The target is the Mycoplasma transcription antitermination protein NusB.

Target sequence: MSQTKSRMNVINVIYIAELTGEELTKFNIREDYDLSENELKALDWIIEKNLLLKKLITKFTKDSWKWERIAPLERAMLIFGAFELSFRDKKIVINEIVILAKKYIYEESYKFINAILDKVADYYESKKQN

Starting nanobody, numbered sequentially along the chain: QVQLVESGGGLVQAGGSLRLSCAASGFTVKYFLIAWYRQAPGKEREWVAAITYDSNFKKYADSVKGRFTISRDNAKNTVYLQMNSLKPEDTAVYYCYVYVKRSYWGQGTQVTVSA

Structure prediction before any mutation:
Amino acid sequence: MSQTKSRMNVINVIYIAELTGEELTKFNIREDYDLSENELKALDWIIEKNLLLKKLITKFTKDSWKWERIAPLERAMLIFGAFELSFRDKKIVINEIVILAKKYIYEESYKFINAILDKVADYYESKKQN
Amino acid sequence: QVQLVESGGGLVQAGGSLRLSCAASGFTVKYFLIAWYRQAPGKEREWVAAITYDSNFKKYADSVKGRFTISRDNAKNTVYLQMNSLKPEDTAVYYCYVYVKRSYWGQGTQVTVSA
């Protein structure tokens, strides 16, 4: 399974939660979904940090868009991107998420996703500096 | 152009079964999350079930879990909703849904469950 497909597998679980309004904590992920162990570990982390990830993203979207006006799939991509940026190289994460965005969402929206994830990456870098 | 066409609705007695079909065109269902929604008279449209690409993820609303099964036939570009143990409260217009650059809805198929 490619890393791109594995990212989309995780994004799709987040997408269902955003689409339905159900909390990820109520999902029976291991029983209801056919995920790899790495994908399950990513979701465990995203569930644990979900509020922090959303707060971080909304810090950078408030001037442009209310969270509820962002399409559920775009929200899922932002949440996953913010998660992956916490431990993976900025160029790799943003490139991979933009590839998925160009395939699945309205073309101009990938620019929005790119801009937000750039700001999230800059935030993480500012916290790492001595 | 993306289109979704639902079929398979009808009148059925409580405890019966129906299988709904959502025939898709203008995109390949294999690569997208497809969802079923329903709308009863006087109520808001509510989510029922979803299936992701390659069938790795299936999720159901609590009200239908254990009775409904979502599935996909990639060769026919079609998604199904198998509805078993039907109840009068399942009476609704059933819609399939996809997001391919924007949201698309089918026209709906009526399901009526009599006591």
């Amino acid at each position: 399974m490619s890393q791109t497909k594995s990212r989309m597998n995780v994004i799709n679980v987040i997408y269902i939660a955003e689409l339905t309004g159900e909390e990820l904590t109520k999902f029976n992920i291991r029983e209801d979904y056919d995920l790899s162990e790495n994908e399950l570990k990513a979701l465990d982390w995203i569930i644990e940090k979900n509020l922090l990830l959303k707060k971080l993203i909304t810090k950078f979207t408030k001037d442009s868009w209310k969270w509820e006006r962002i399409a559920p799939l775009e929200r899922a991509m932002l949440i996953f991107g913010a998660f992956e940026l916490s431990f993976r190289d900025k160029k790799i994460v943003i490139n991979e998420i933009v590839i998925l965005a160009k395939k699945y969402i309205y073309e101009e929206s990938y620019k929005f996703i790119n801009a937000i994830l750039d700001k999230v990456a800059d935030y993480y870098e500012s916290k790492k500096q001595n | 152009q993306v289109q979704l066409v639902e079929s398979g609705g009808g009148l059925v007695q409580a405890g019966g079964s129906l299988r709904l079909s959502c025939a898709a065109s203008g995109f390949t269902v294999k690569y997208f999350l497809i969802a079923w929604y329903r709308q009863a008279p006087g109520k808001e449209r509510e989510w029922v079930a979803a299936i992701t690409y390659d069938s790795n993820f299936k999720k159901y609303a609590d009200s239908v879990k254990g009775r409904f099964t979502i599935s996909r036939d990639n060769a026919k570009n079609t998604v199904y909703l198998q509805m078993n143990s039907l109840k009068p409260e399942d009476t609704a217009v059933y819609y399939c849904y996809v997001y391919v650059k924007r949201s698309y809805w089918g026209q709906g198929t009526q399901v009526t469950v009599s006591a």

All structures and binding changes here are computational predictions, not laboratory observations.

Step 1. In the binder's CDR2, F57 rests against target N9, N12, V13, Y33 and L35. Suppose someone swaps in F57S. Would that be an upgrade for binding?

Prediction: No, a downgrade, and the starting design remains the parent. The variant cannot be placed reliably on the target. Serine is probably too small and polar to cover this largely hydrophobic patch.

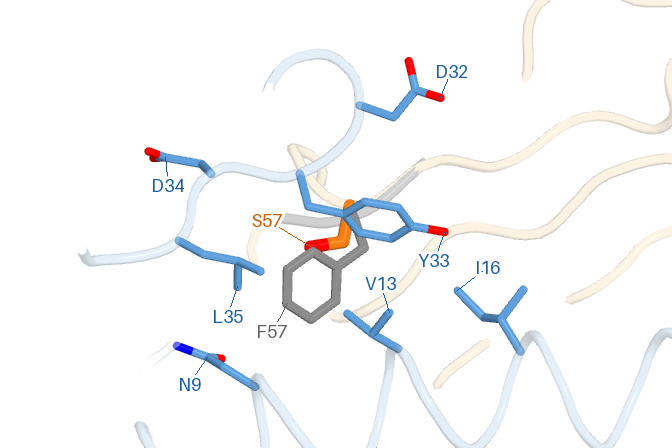
F57S near target N9, V13, Y33 and L35, with the old side chain gray, the new one orange and target residues blue. These views use one predicted model apiece and draw its polar contacts as dashes; the discussion ignores those that don't recur across predictions.

Step 2. In CDR1, binder Y31 only grazes target K103 and Y104, and binder A35 just reaches target L19. What does Y31N+A35Y do to affinity?

Prediction: Reduces it, so the parent stays. No dependable binding geometry emerges. A tyrosine may not fit where alanine sits, but the effects of the two mutations cannot be separated.

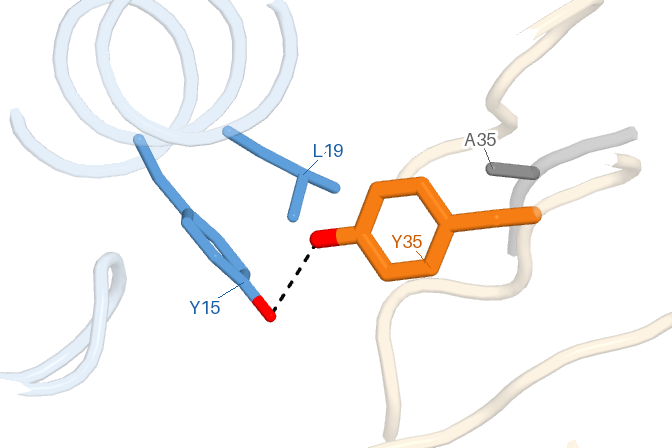
A35Y beside target Y15 and L19.

Step 3. Also in CDR1, binder F32 lies against target Y104, and binder L33 against target Y15 and I16. Is the F32W+L33I variant a stronger binder?

Prediction: No, it binds about as well and is not adopted. W32 still meets target Y104, while I33 keeps target Y15 but loses I16. Contacts gained and lost elsewhere may roughly cancel.

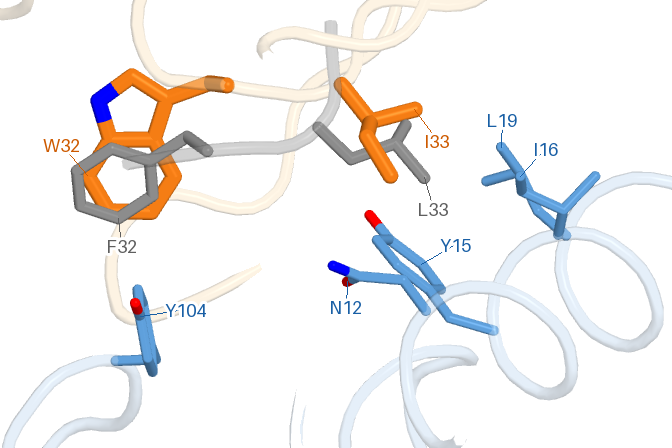
F32W+L33I with target Y15, I16 and Y104.

Step 4. F32L removes the binder ring that leans on target Y104. Keep or toss, binding-wise?

Prediction: Keep; binding improves greatly, and this becomes the parent. L32 only brushes target Y15 and Y106, but the binder shifts. Its L33 gains a backbone hydrogen bond to target Y15 and contact with L19, while its K59 loses a salt bridge to target E22. The benefit probably comes from a smaller side chain letting the loop settle better.

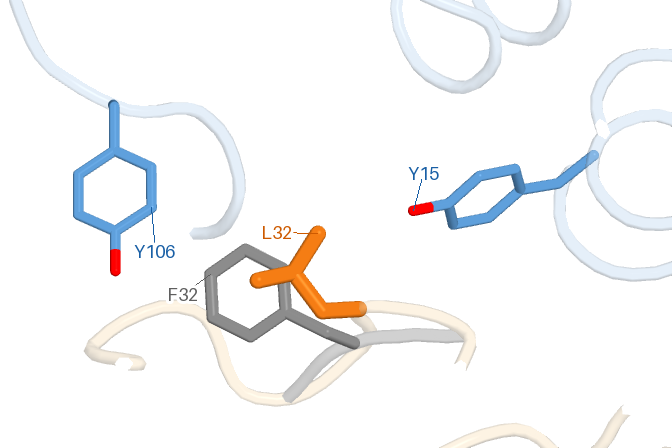
F32L near target Y15 and Y106, with the old binder laid onto the new pose.

Step 5. Binder F57 covers target N9, N12, V13, Y33 and L35. Would swapping in F57M be an upgrade?

Prediction: No, more of a wash, and the parent keeps F57. Methionine reaches the same target residues except L35. Given the serine result, a sizeable hydrophobic side chain seems to matter more here than aromaticity.

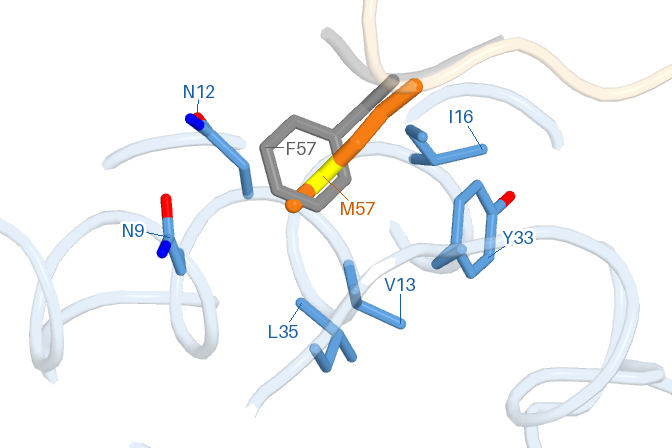
F57M among target N9, N12, V13, Y33 and L35.

Step 6. In CDR3, binder Y97 sits against target L19. How does Y97N affect affinity?

Prediction: It reduces it, so Y97 stays. The shorter asparagine hardly reaches target L19, and its polar amide is probably a poor substitute for a ring beside leucine.

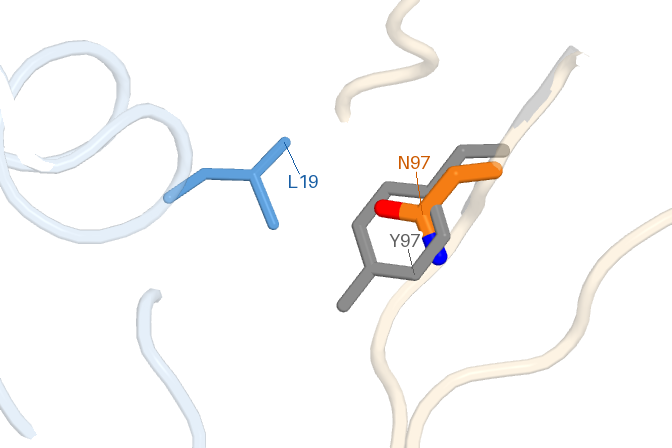
Y97N next to target L19.

Step 7. Binder K30, in CDR1, has no consistent contact with the target. Is the K30E variant a stronger binder?

Prediction: Yes, stronger, and it becomes the parent. The binder repositions, and the E30 backbone hydrogen-bonds to target Y104. Binder Y31 gains contact with target K5 and a backbone hydrogen bond to N12, though binder L33 gives up its gains from step 4. The charge reversal may suit a target surface carrying K5, K102 and K103, but no E30 salt bridge appears.

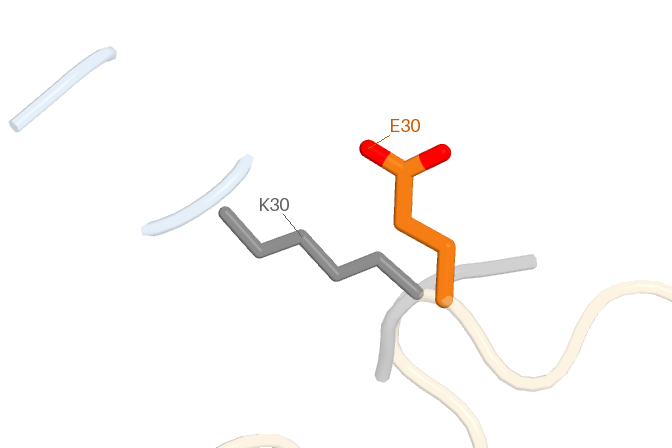
K30E, with the old binder laid onto the new pose and no target residue close enough to draw.

Step 8. Binder L33 now touches target N12, Y15 and I16, and binder F57 touches target V13, I16, F27 and I29. L33I+F57M: keep or toss?

Prediction: Toss; binding worsens. I33 keeps the same partners, but M57 exchanges target I16, F27 and I29 for N9, N12 and Y33. Losing that hydrophobic contact may be the cost, although either mutation could be responsible. Changes tolerated in an earlier parent need not be tolerated together in a new pose.

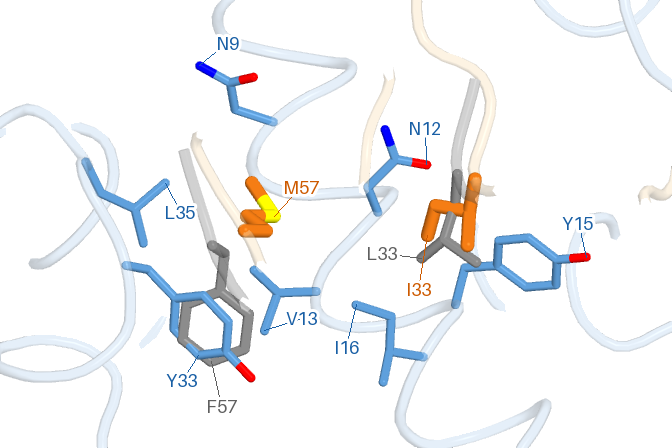
L33I+F57M with target N12, V13, Y15, I16 and Y33.

Step 9. Binder L32 now rests on target Y104. Suppose L32D goes in. Is that an upgrade?

Prediction: No, a large downgrade, so L32 stays. The aspartate contacts and hydrogen-bonds to target Y106, but the binder moves, its E30 losing the bond to target Y104 and its Y31 leaving target K5 and M8. The new bond probably cannot repay both those losses and the cost of placing a charge among aromatic rings.

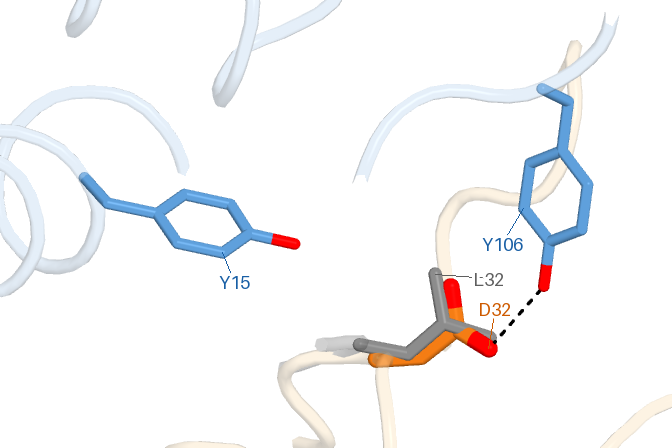
L32D near target Y15 and Y106, with the old binder laid onto the new pose.

Step 10. In CDR2, binder T52 touches target N12, and binder D54 forms a salt bridge with target K5. What does T52I+D54S do to affinity?

Prediction: Raises it, and both mutations join the parent. I52 spans target N12, V13 and I16, while S54 hydrogen-bonds to target N9. Binder R72 gains a salt bridge to target D34, though binder E30 loses its bond to target Y104. Wider hydrophobic coverage and new polar contacts plausibly outweigh the losses, but neither mutation is tested alone.

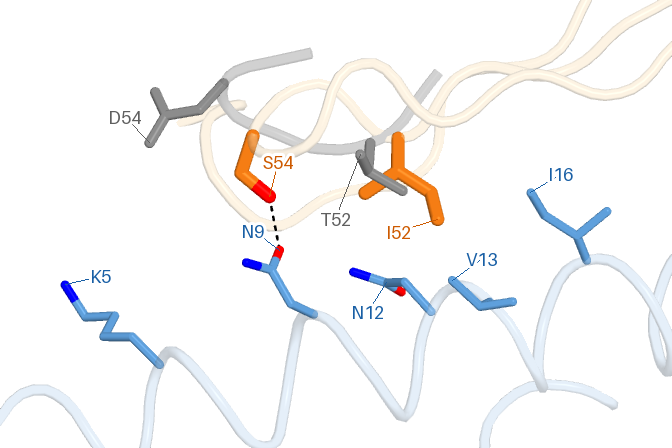
T52I+D54S with target K5, N9, N12, V13 and I16.

Step 11. Binder L33 nestles against target Y15 and I16. Does the L33W variant bind more strongly?

Prediction: No, far more weakly, and the parent stands. Tryptophan keeps those partners, adds target N12 and Y33, and hydrogen-bonds to the N12 backbone. However, binder I52 loses target V13 and I16, suggesting that the bulky ring makes its contacts at a neighbor's expense.

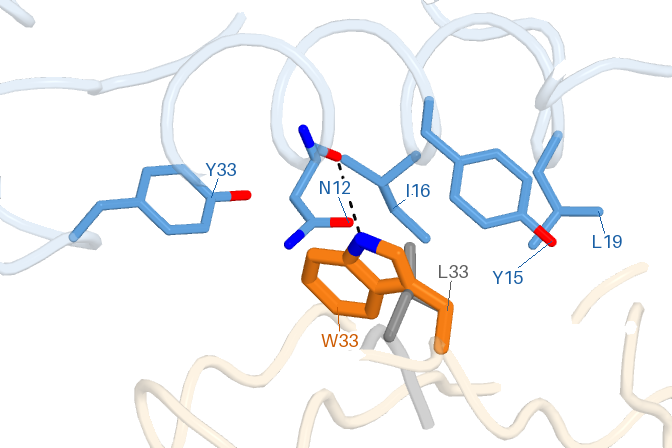
L33W among target N12, Y15, I16 and Y33.

Step 12. Binder Y31 lies along target K5, M8 and N9, with its backbone hydrogen-bonded to target N12. Y31F: keep or toss, binding-wise?

Prediction: Either. Binding is essentially unaffected, and the parent retains Y31. Phenylalanine preserves these contacts and also reaches target M1, so the hydroxyl appears dispensable.

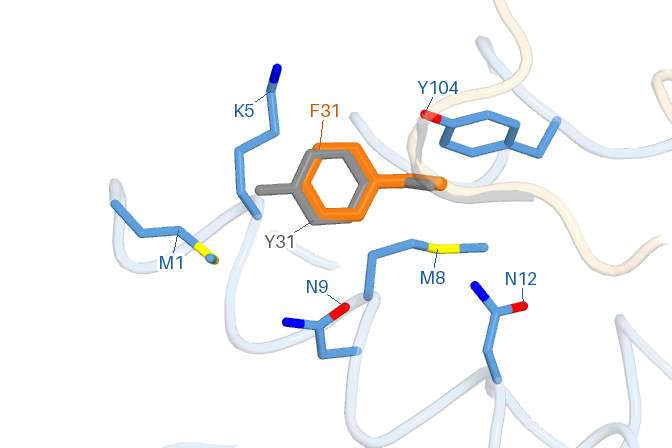
Y31F with target M1, K5, M8, N9 and N12.

Step 13. Binder F57 contacts target V13, I16, F27, I29 and Y33, and its CDR2 neighbor K59 also meets target I16 and F27. Would F57W+K59F be an upgrade?

Prediction: No, a large downgrade, and both are dropped. The pose changes, with W57 on target N9, V13, Y33 and L35, and F59 on target I16, F27 and Y33. Binder I52 again loses target V13 and I16. The larger side chains may crowd this patch, though the blame cannot be divided.

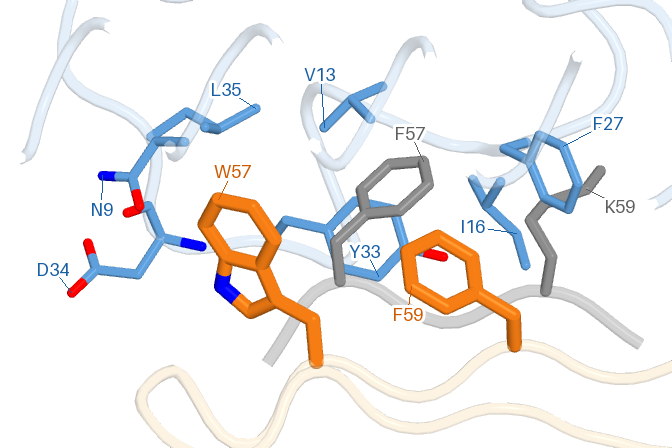
F57W+K59F near target V13, I16, F27, Y33 and L35.

Step 14. Binder S54 hydrogen-bonds to target N9. What happens to affinity with S54F?

Prediction: It falls, so S54 stays. The phenyl ring cannot make that bond and only skims target Y104. Binder Y31 also loses its hold on target K5, N9 and N12, which suggests that bulk here disturbs CDR1.

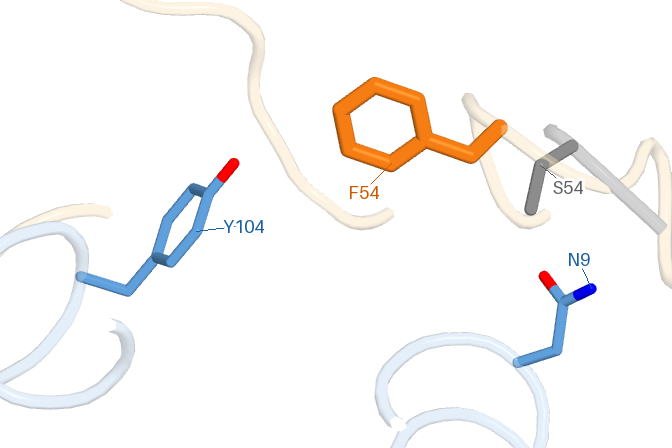
S54F with target N9 and Y104.

Step 15. In the current parent, binder Y97 makes only glancing contact with target Y15. Is the Y97D variant a stronger binder?

Prediction: No, a weaker one, and it is set aside. D97 has no lasting target contact, and binder K101 loses a backbone hydrogen bond with target Y106. The tyrosine's own contact explains little; since asparagine also fares worse, the ring may help support CDR3.

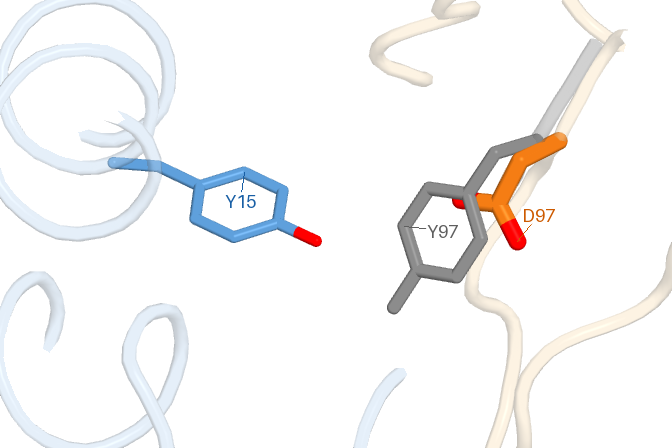
Y97D near target Y15.

Step 16. Binder K58, in CDR2, scarcely reaches target Y33. Binder K101, in CDR3, lies against target K103 and I105 and hydrogen-bonds to the target backbone at K102, Y104 and Y106. K58I+K101Y: keep or toss?

Prediction: Toss; binding worsens sharply. The binder shifts, and although the I58 backbone bonds to target Y33, Y101 merely rests on target Y106. Loss of the K101 network is a likely cause, but the paired change does not isolate it.

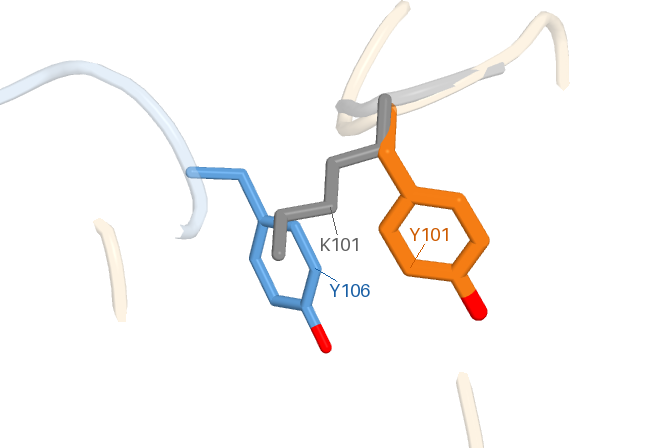
K101Y beside target Y106, with the old binder laid onto the new pose.

Step 17. Binder L32 leans on target Y104. Suppose L32F restores the starting residue. Would that be an upgrade?

Prediction: No, a large downgrade, so leucine stays. F32 also meets target Y104, but the binder moves and its Y31 loses target K5, N9 and N12. As in step 4, this position seems to matter through how it seats the loop.

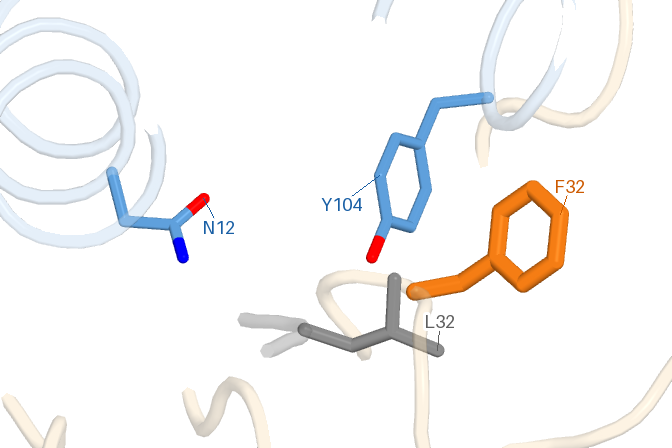
L32F with target N12 and Y104.

Step 18. In CDR3, binder Y99 sits against target L73 and I105 and hydrogen-bonds to the backbone of target Y106. What does Y99E do to affinity?

Prediction: Reduces it, and Y99 stays. Glutamate keeps target L73 and hydrogen-bonds to target Y15, but gives up I105 and the Y106 bond. A charged group probably suits this hydrophobic spot less well than a ring.

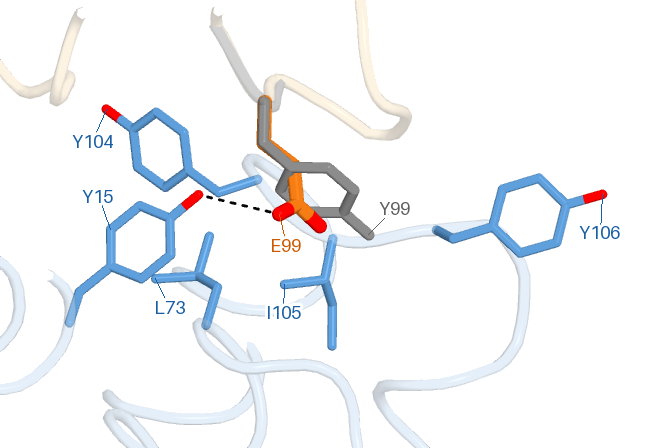
Y99E among target Y15, L73, I105 and Y106.

The best design is the parent formed in step 10. It carries K30E+F32L+T52I+D54S and is predicted to bind far better than the start, with a confidently modelled interface.

Final sequence: QVQLVESGGGLVQAGGSLRLSCAASGFTVEYLLIAWYRQAPGKEREWVAAIIYSSNFKKYADSVKGRFTISRDNAKNTVYLQMNSLKPEDTAVYYCYVYVKRSYWGQGTQVTVSA

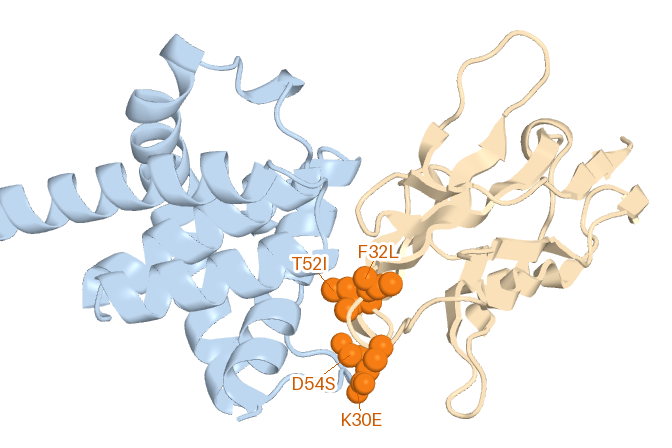
The final complex, with the target pale blue, the binder pale orange and the side chains of K30E+F32L+T52I+D54S as orange spheres.

The predictions favor a binder that covers the hydrophobic surface around target V13, Y15, I16 and F27 without crowding it. Medium aliphatic side chains at binder positions 33 and 52 do this together with F57 and K59, while framework W47 meets target T20 and E22. Along the target helix from K5 to N12, the favored binder residues are an aromatic at 31, either tyrosine or phenylalanine, and a small polar serine at 54.

At the target stretch from K102 to Y106, the predictions favor keeping binder Y99 and K101 for their packing and hydrogen bonds to the backbone, with tyrosine retained at 97. Leucine at binder position 32 and glutamate at 30 each improve predicted binding, apparently by changing how the binder sits.

The changes to avoid in the binder are phenylalanine or aspartate at 32, large rings at 33 or 54, serine at 57, asparagine or aspartate at 97, and glutamate at 99. Y31N+A35Y, L33I+F57M, F57W+K59F and K58I+K101Y are disfavored as pairs. In these models, a new contact seldom pays when it pulls binder Y31 or I52 off the target helix.